# Swapping side chains on a minibinder for a bacterial carrier domain

The target is a bacterial carrier domain-containing protein, or possibly one domain of it. The binding site centers on a short helix and the loops and helical stretch around it.

Target sequence: MQNAETANSELFKDVVQLIVEAVNLRGVDASTLTPETSLREGGLELDSIDILEIVVTIEHRYGVKIANAEDGKKHFRNLGSIAEFVRQHRVQP

Starting sequence of the 93-residue minibinder: SEEDAERIVEALLPILFPILEREGPDAPDTDLVYLFTILKMKAAAKAAGVELTPEDEFEIAQEVIRRLKVERRELRRRRRRASGEGPEAAANQ

This is the structural model for those sequences.
Amino acid sequence: MQNAETANSELFKDVVQLIVEAVNLRGVDASTLTPETSLREGGLELDSIDILEIVVTIEHRYGVKIANAEDGKKHFRNLGSIAEFVRQHRVQP
Amino acid sequence: SEEDAERIVEALLPILFPILEREGPDAPDTDLVYLFTILKMKAAAKAAGVELTPEDEFEIAQEVIRRLKVERRELRRRRRRASGEGPEAAANQ
């Protein structure tokens, strides 16, 4: 029996890999990245251009759309919130 | 179209580059909201009169990001040169 936890874990890893590649994170061991890892201070410490790139890349890869700045800030807060947003909103067969 | 996508990129840069230069690459969340809003505003204006495919919109966003990254690197290089060379380097801009 396939379960949602296995599918969610695979999605999280896919999202993390996509982000690592998109913003070329140097010196970051991907195995240390968790759903609680912040994109900003205390986490990856990305700047506004990097976060914009992540948003655009996620939208394109998974067919999701951020409707306004408030939703963008809410969903692109940490790695887990991005993956959950994708899980709930992606257009996939 | 590809020609329309390039025109939108060229129209966005004179708006975005002064913001990046003034605020720096570590712009606060409001600068990300501003950049995202400008991109969405252009898409909305196109929806009112210009037809853009999802591929066109992604290409616009990717090229804008590429141009912002180049400008970020140039601004960082100018700041390092100014610090290491003093006022003369700043005047050379």
């Amino acid at each position: 029996m396939q379960n949602a936890e296995t599918a969610n874990s695979e999605l999280f890893k896919d999202v993390v890999q996509l982000i690592v590649e998109a913003v070329n994170l140097r010196g970051v061991d991907a195995s240390t990245l968790t759903p609680e890892t912040s994109l900003r201070e205390g986490g990856l410490e990305l700047d506004s251009i990097d976060i914009l790139e992540i948003v655009v890349t996620i939208e394109h890869r998974y067919g999701v759309k951020i409707a306004n700045a408030e939703d963008g800030k809410k969903h692109f807060r940490n790695l887990g919130s991005i993956a959950e947003f994708v899980r709930q909103h992606r257009v996939q067969p | 179209s590809e020609e329309d996508a390039e025109r939108i990129v060229e129209a966005l840069l004179p708006i975005l580059f002064p913001i990046l230069e003034r605020e720096g690459p570590d712009a606060p969340d409001t600068d990300l909201v501003y950049l995202f809003t400008i991109l969405k505003m252009k898409a909305a204006a196109k929806a009112a009169g210009v037809e853009l495919t999802p591929e066109d919109e992604f290409e616009i966003a990717q090229e804008v990001i590429r141009r912002l990254k180049v400008e970020r690197r140039e601004l960082r290089r100018r700041r390092r040169r100014a610090s290491g060379e003093g006022p003369e380097a700043a005047a050379n801009q």

At the outset, the binder's third helix lies along the target's Ile49, Leu52 and Val56, forming salt bridges with the target's Asp47, Asp50 and Glu53. Each design makes one or more swaps in the baseline, the best binder so far, and is compared with it. All structures, and all verdicts on whether binding rises, falls or holds, are computed rather than measured.

## L32Q and L68H

The binder's Leu32, in helix 2, has no stable partner, while its Leu68, in helix 3, rests against target Ile49. Should L32Q with L68H be avoided?

Result: Yes, predicted binding drops. Gln32 finds no partner either, and His68 still meets Ile49, but the binder shifts. A polar ring may suit that hydrophobic neighbor poorly, though either swap could be responsible.

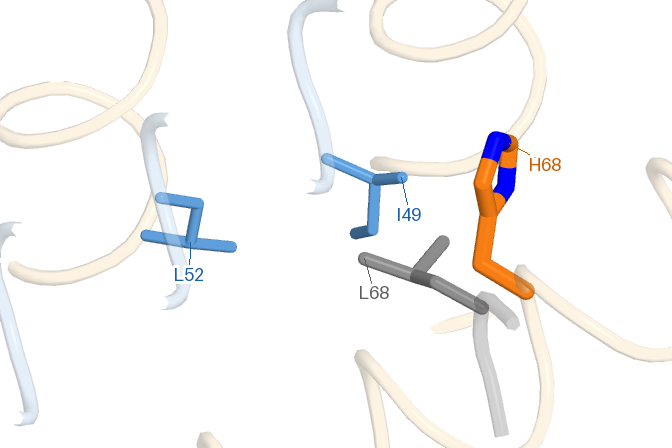
L68H beside target Ile49 and Leu52, with the old side chain in gray, the new one in orange and target residues in blue. Only one of the repeated predictions is pictured each time, with dashes for its possible hydrogen bonds; the description keeps to bonds found in a majority of the models.

## L68F

Here the binder's Leu68 changes alone, staying hydrophobic next to target Ile49. True or false: L68F would boost predicted affinity.

Result: False; predicted affinity falls sharply. The binder has no reliable pose, so there are no new contacts to interpret. Possibly this spot fits leucine but cannot accommodate a rigid ring.

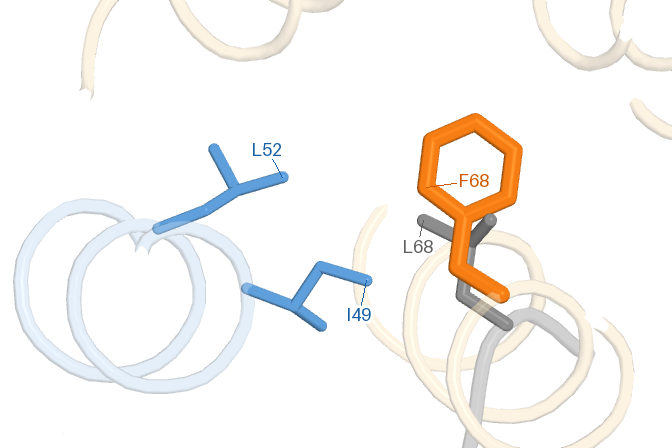
L68F with target Ile49 and Leu52.

## K69H

Lys69, in the binder's third helix, forms a salt bridge with target Glu53. Would the K69H variant be a stronger or a weaker candidate?

Result: Much weaker, the prediction suggests. His69 hydrogen-bonds to Glu53 and touches target Ile49, but the pose moves and binder Leu20 leaves Ile49. A shorter, mostly neutral side chain probably cannot replace lysine's reach and charge.

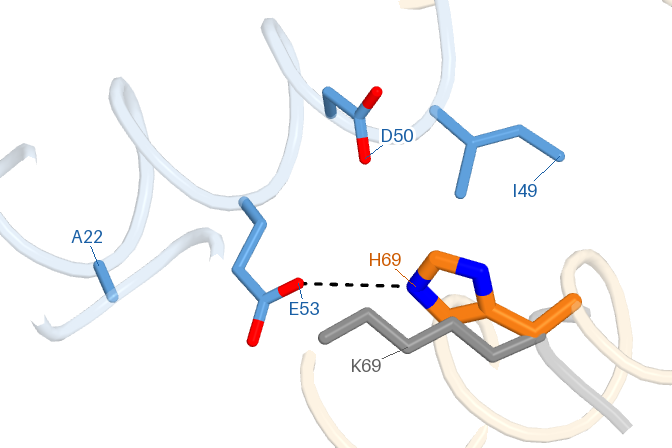
K69H with target Ile49, Asp50 and Glu53.

## Y34F

The binder's Tyr34, in helix 2, makes no consistent contact with the target. How does removing its hydroxyl with Y34F change binding?

Result: It boosts predicted binding, and this design becomes the baseline. Phe34 settles against target Leu52, and the binder repositions so that its Pro25 and Asp31 hydrogen-bond to target Ser48. Without a polar tip, the ring is likely easier to bury against leucine.

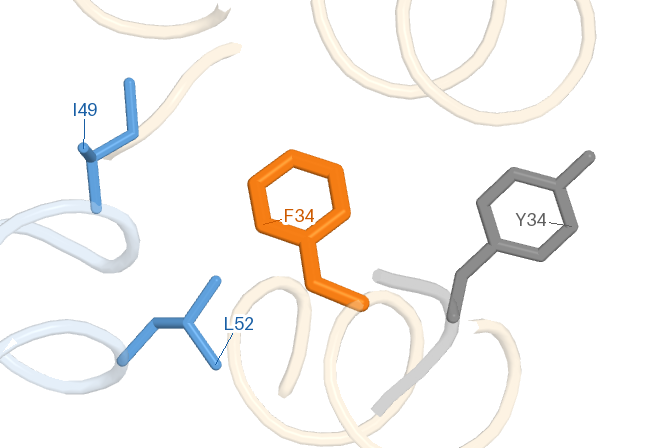
Y34F with target Ile49 and Leu52.

## L32F

In this pose, binder Leu32 touches target Ala69 and Lys73. Will the target be bound less tightly after L32F?

Result: No, about equally tightly by prediction, so the baseline stays. Phe32 also reaches target Val55 and Gly72, but binder Ile38 and Leu39 lose contacts. The gains and losses may cancel.

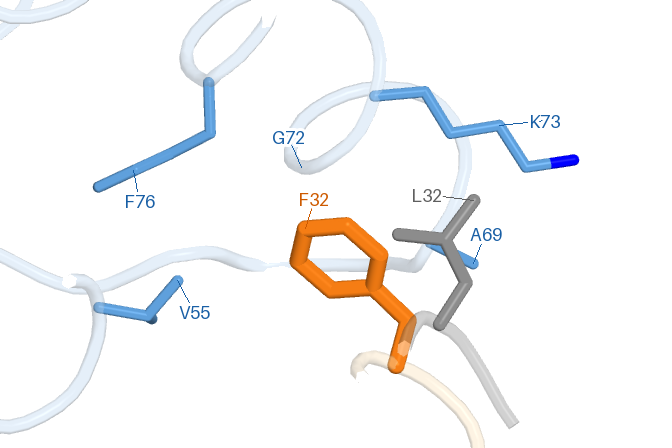
L32F with target Val55, Ala69, Gly72 and Lys73.

## D31E, F36L and R76H

Binder Asp31 forms a salt bridge with target Arg40 and touches Ser48 and Ile51. Binder Phe36 only grazes target Ala69, as binder Arg76 does target Asp47. Is a design with D31E, F36L and R76H expected to keep, gain or lose binding?

Result: It is expected to keep it, and the baseline is unchanged. Glu31 preserves the salt bridge and adds target Leu52, Leu36 meets target Asn68 and Ala69, and His76 has no lasting partner. Binder Pro25 loses its hydrogen bonds to Ser48, perhaps offsetting the gains.

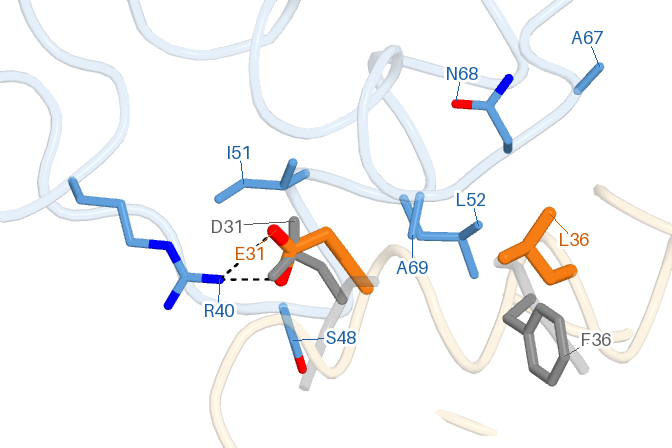
D31E and F36L with target Arg40, Ser48, Leu52, Asn68 and Ala69.

## P28S

Pro28, near the start of the binder's second helix, has no regular contact with the target. Should P28S be avoided?

Result: Not necessarily; it is predicted to be neutral, and the baseline holds. Ser28 just brushes target Arg40, probably too lightly to matter.

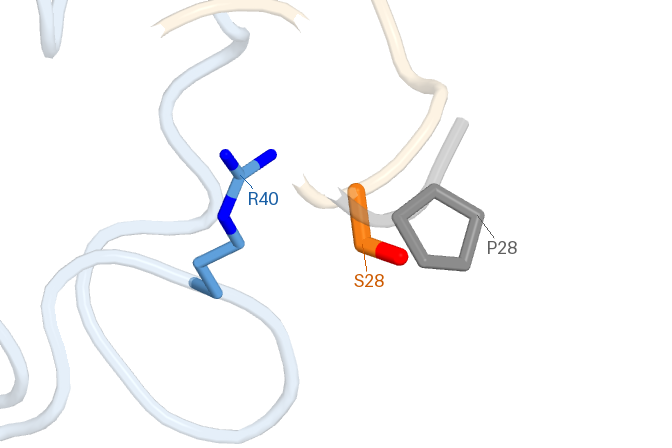
P28S with target Arg40.

## P28S, D31A and L32F

This design pairs two familiar swaps with a new one. Binder Pro28 has no partner, Asp31 engages target Arg40, Ser48 and Ile51, and binder Leu32 touches target Ala69 and Lys73. True or false: P28S, D31A and L32F together would boost affinity.

Result: True, predicted affinity goes up, and all three swaps enter the baseline. Ser28 leans on Arg40, Ala31 fits against target Ser48, Ile51 and Leu52, and Phe32 adds target Val55 and Gly72. Binder Asp29 takes over the Arg40 salt bridge.

A small nonpolar residue may suit position 31. But although the other two swaps are neutral individually, D31A is never tried alone, so the gain could depend on the combination.

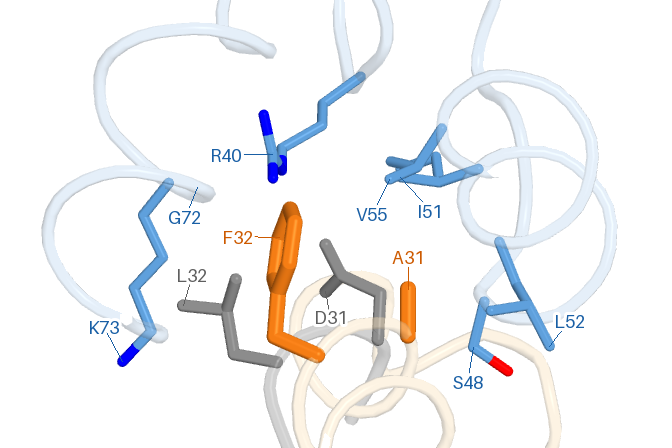
L32F and D31A with target Ser48, Ile51, Leu52, Val55 and Lys73.

## Q62M

The binder's Gln62, in helix 3, makes only glancing contact with target Val56. Would Q62M make a stronger or a weaker candidate?

Result: Neither; it looks equivalent in the prediction and is not carried forward. Met62 lies against target Glu53, a charged partner that likely offers a hydrophobic side chain little.

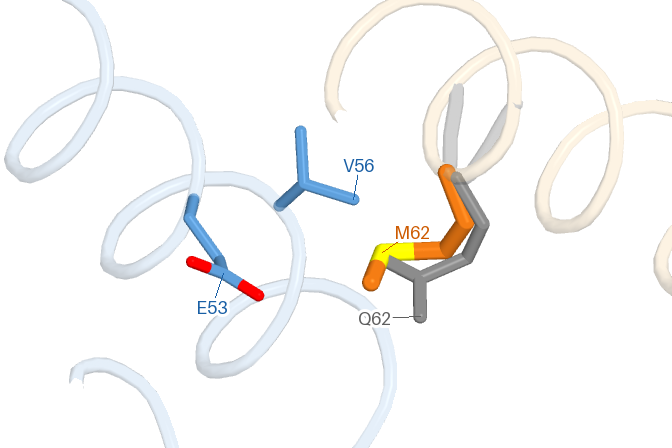
Q62M with target Glu53 and Val56.

## L20M and F32N

Binder Leu20, in helix 1, touches target Ile49, while binder Phe32 covers target Val55, Ala69, Gly72 and Lys73. How do L20M and F32N change binding?

Result: They erode predicted binding. Met20 still meets Ile49, but Asn32 keeps only Lys73, and binder Asp29 loses its salt bridge with target Arg40. Uncovering that largely nonpolar patch is a plausible cause, though L20M may contribute.

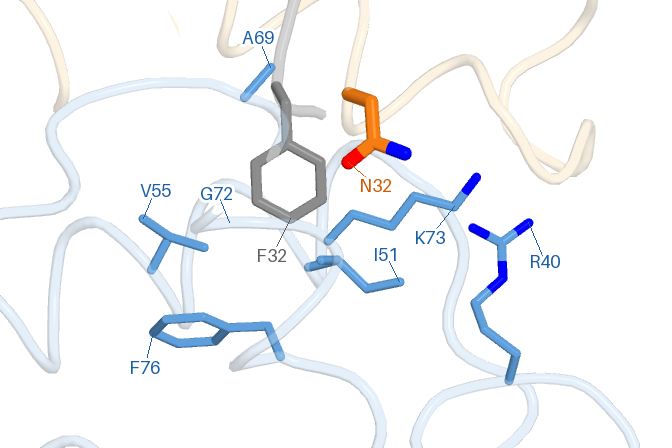
F32N with target Val55, Ala69, Gly72 and Lys73.

## R76L

In the current baseline, binder Arg76 forms a salt bridge with target Asp47. Will the target be bound less tightly after R76L?

Result: No, predicted binding is just about as tight, and the baseline stands. Leu76 makes no sustained contact. The bridge seems dispensable, perhaps because binder Arg72 also pairs with Asp47.

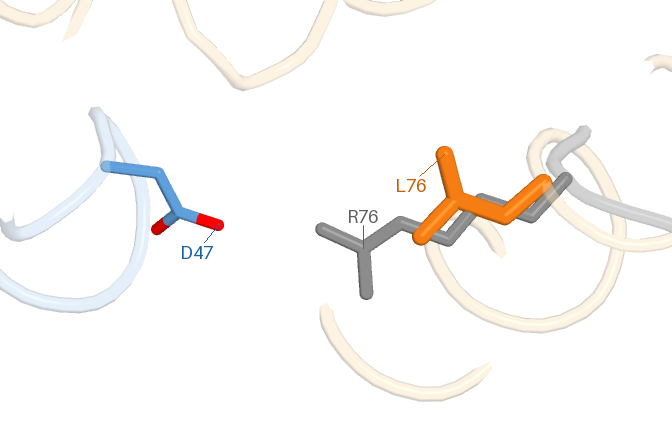
R76L with target Asp47.

## S28Y and F58Y

Binder Ser28 touches target Arg40, and binder Phe58, in helix 3, lies against target Val56 and His60. Is the design with S28Y and F58Y expected to keep, gain or lose binding?

Result: It is expected to gain, and it becomes the baseline. Tyr28 reaches target Arg40, Ile51, Lys73 and Phe76 and hydrogen-bonds to the backbone of target Phe76 and Arg77. Tyr58 keeps the same partners. Binder Glu23 now hydrogen-bonds to target Ser48, and binder Asp26 pairs with Lys73.

The contacts point toward position 28, where a longer, polar-tipped side chain reaches fresh surface, but neither swap is tested alone.

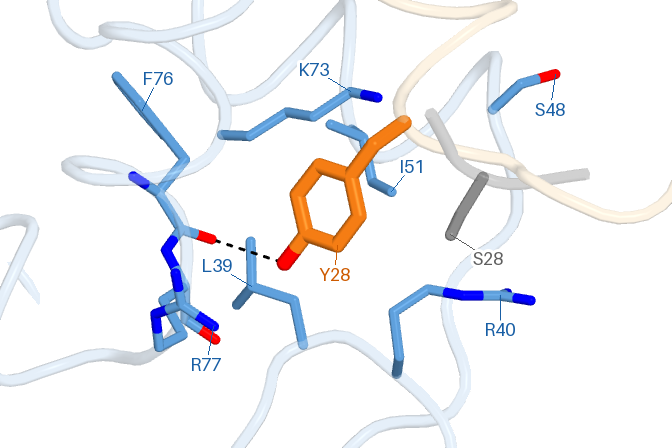
S28Y with target Arg40, Ile51, Lys73, Phe76 and Arg77.

## A31L, F34A and Y58K

Binder Ala31 sits against target Ser48 and Ile51, binder Phe34 against target Leu52, and binder Tyr58 against target Val56 and His60. Should the combination of A31L, F34A and Y58K be avoided?

Result: Yes, predicted binding drops steeply. The pose changes: Leu31 retains only Ser48, Ala34 loses Leu52, and Lys58 hydrogen-bonds to His60 but leaves Val56. Crowding at 31 and the loss of two rings could all contribute.

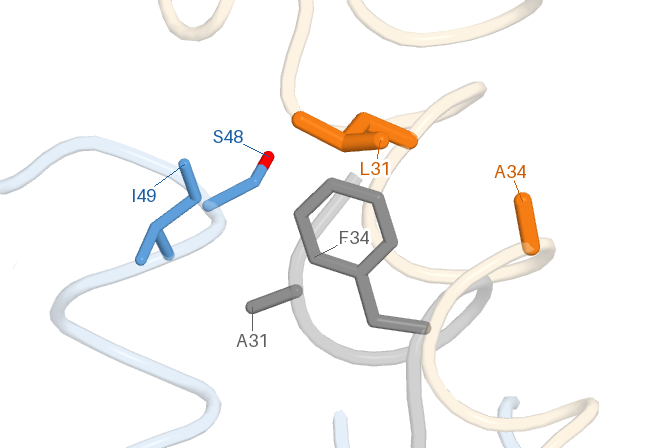
A31L and F34A with target Ser48 and Ile49, the old binder overlaid on the new pose.

## A27P

Ala27, at the start of the binder's second helix, nestles against target Arg40, Asp47 and Ser48. True or false: A27P would boost affinity.

Result: False; predicted affinity stays level, so alanine remains. Pro27 keeps those partners and adds target Ile51, while binder Tyr28 loses its hydrogen bond to target Arg77. Proline is often comfortable at the start of a helix, which may explain the tolerance.

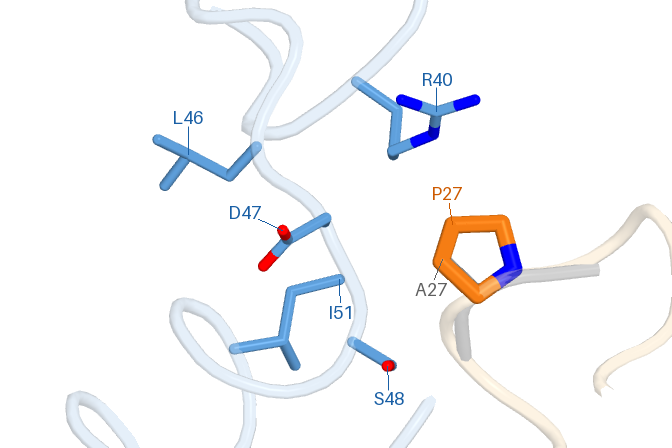
A27P with target Arg40, Asp47, Ser48 and Ile51.

## D26W

Asp26, in the binder loop before helix 2, forms a salt bridge with target Lys73. Would the D26W variant be a stronger or a weaker candidate?

Result: Weaker, according to the prediction. Trp26 only skims target Asp47, binder Glu23 loses target Ser48, and binder Ala27 loses target Arg40 and Asp47. The bulky, uncharged ring seems to disturb the loop as well as removing the bridge.

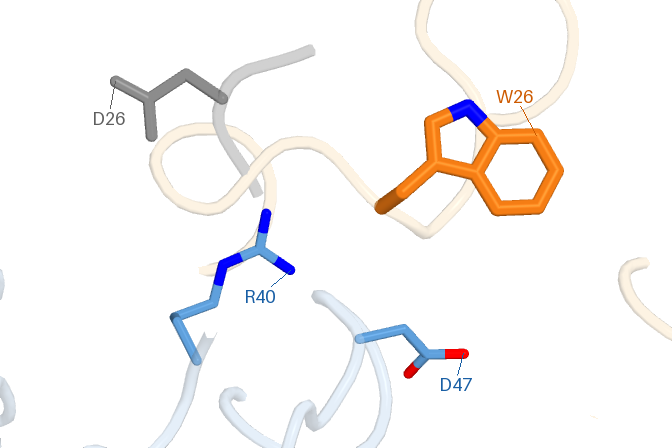
D26W with target Arg40 and Asp47, the old binder overlaid on the new pose.

## E23V and A27G

In the same loop, binder Glu23 hydrogen-bonds to target Ser48, and nearby Ala27 touches target Arg40, Asp47 and Ser48. How do E23V and A27G change binding?

Result: They weaken predicted binding. Val23 has no steady partner, Gly27 scarcely reaches Ser48, and binder Asp26 loses its bridge to target Lys73. Valine's side chain cannot hydrogen-bond and glycine adds flexibility, so either might loosen this region.

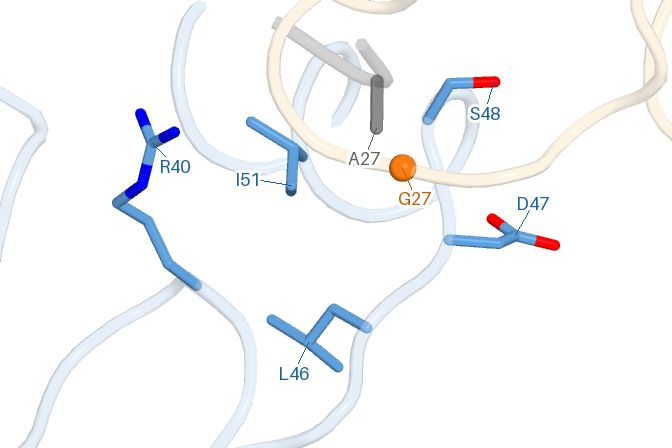
A27G with target Arg40, Asp47 and Ser48.

## Y28Q

Binder Tyr28 touches target Arg40, Ile51, Lys73 and Phe76 and hydrogen-bonds to the target's backbone. Will the target be bound less tightly after Y28Q?

Result: No, about as tightly in the model, and the baseline keeps tyrosine. Gln28 touches Arg40 and Lys73 and hydrogen-bonds to the backbone of Lys73 and Phe76. Reach and a hydrogen-bond donor appear to matter more here than an aromatic ring.

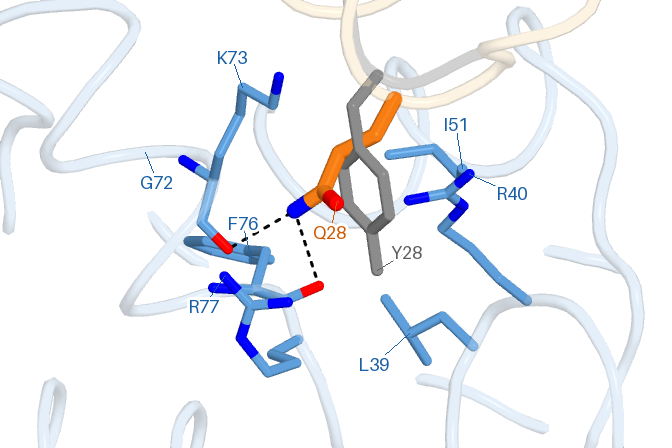
Y28Q with target Arg40, Lys73 and Phe76.

## T30N, F36I and R72L

Binder Thr30 touches target Ser48, and binder Phe36 spans the target's Ile66 through Ala69. Binder Arg72 rests on target Ile49 and forms salt bridges with target Asp47 and Asp50. Is a design with T30N, F36I and R72L expected to keep, gain or lose binding?

Result: It is expected to lose binding. Asn30 hardly reaches Ser48, Ile36 keeps only target Asn68 and Ala69, and Leu72 keeps only Ile49. Leaving the two aspartates without Arg72 is a likely cost, but the swaps cannot be separated.

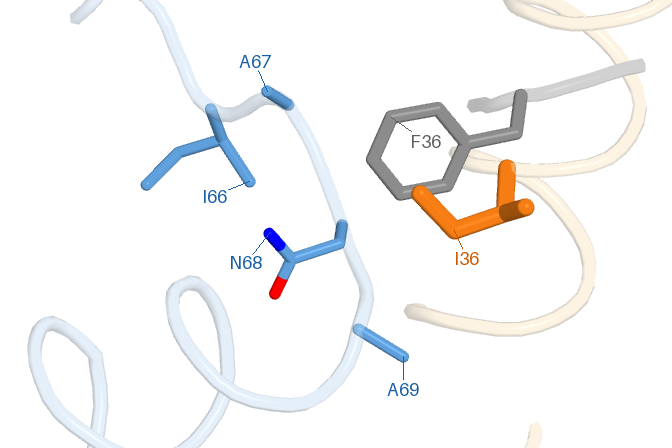
F36I with target Ile66, Ala67, Asn68 and Ala69.

## What this target wants from a binder

The best design is the one reached with S28Y and F58Y. Relative to the start, it carries P28Y, D31A, L32F, Y34F and F58Y. Its predicted binding is far better, and its interface is modelled with confidence.

Final sequence: SEEDAERIVEALLPILFPILEREGPDAYDTAFVFLFTILKMKAAAKAAGVELTPEDEYEIAQEVIRRLKVERRELRRRRRRASGEGPEAAANQ

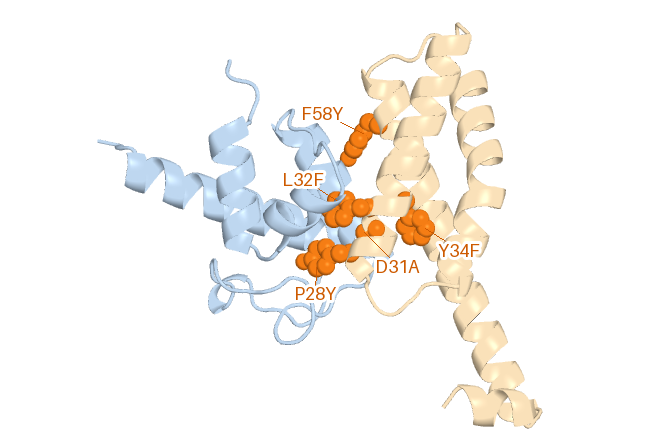
The final complex, with the target in pale blue, the binder in pale orange and side chains that differ from the start as orange spheres.

The predictions favor hydrophobic cover from two binder helices. In helix 2, Phe34 against target Leu52 is the only gain traced to a single swap. Beside it, the predictions lean toward a small Ala31 and toward leucine or phenylalanine at 32, facing target Ala69 and Lys73. Binder Leu35 and Phe36 extend this surface toward target Ile66. In helix 3, binder Tyr58, Ala61 and Ile65 cover target Val56, and binder Leu68 meets target Ile49.

Around that core, the predictions favor matched polar partners: binder Lys69 for target Glu53, binder Asp26 for target Lys73 and, less certainly, binder Arg72 for target Asp47 and Asp50. Binder position 28 suits a long hydrogen-bond donor, either tyrosine or glutamine, and 27 accepts alanine or proline. Positions 62 and 76 tolerate the swaps tried.

The clearest things to avoid in the binder are phenylalanine at 68, histidine at 69 and tryptophan at 26. The predictions also disfavor polar residues at 32, leucine at 31, glycine at 27 and removal of the rings at 34 and 58, though that evidence comes only from combined swaps.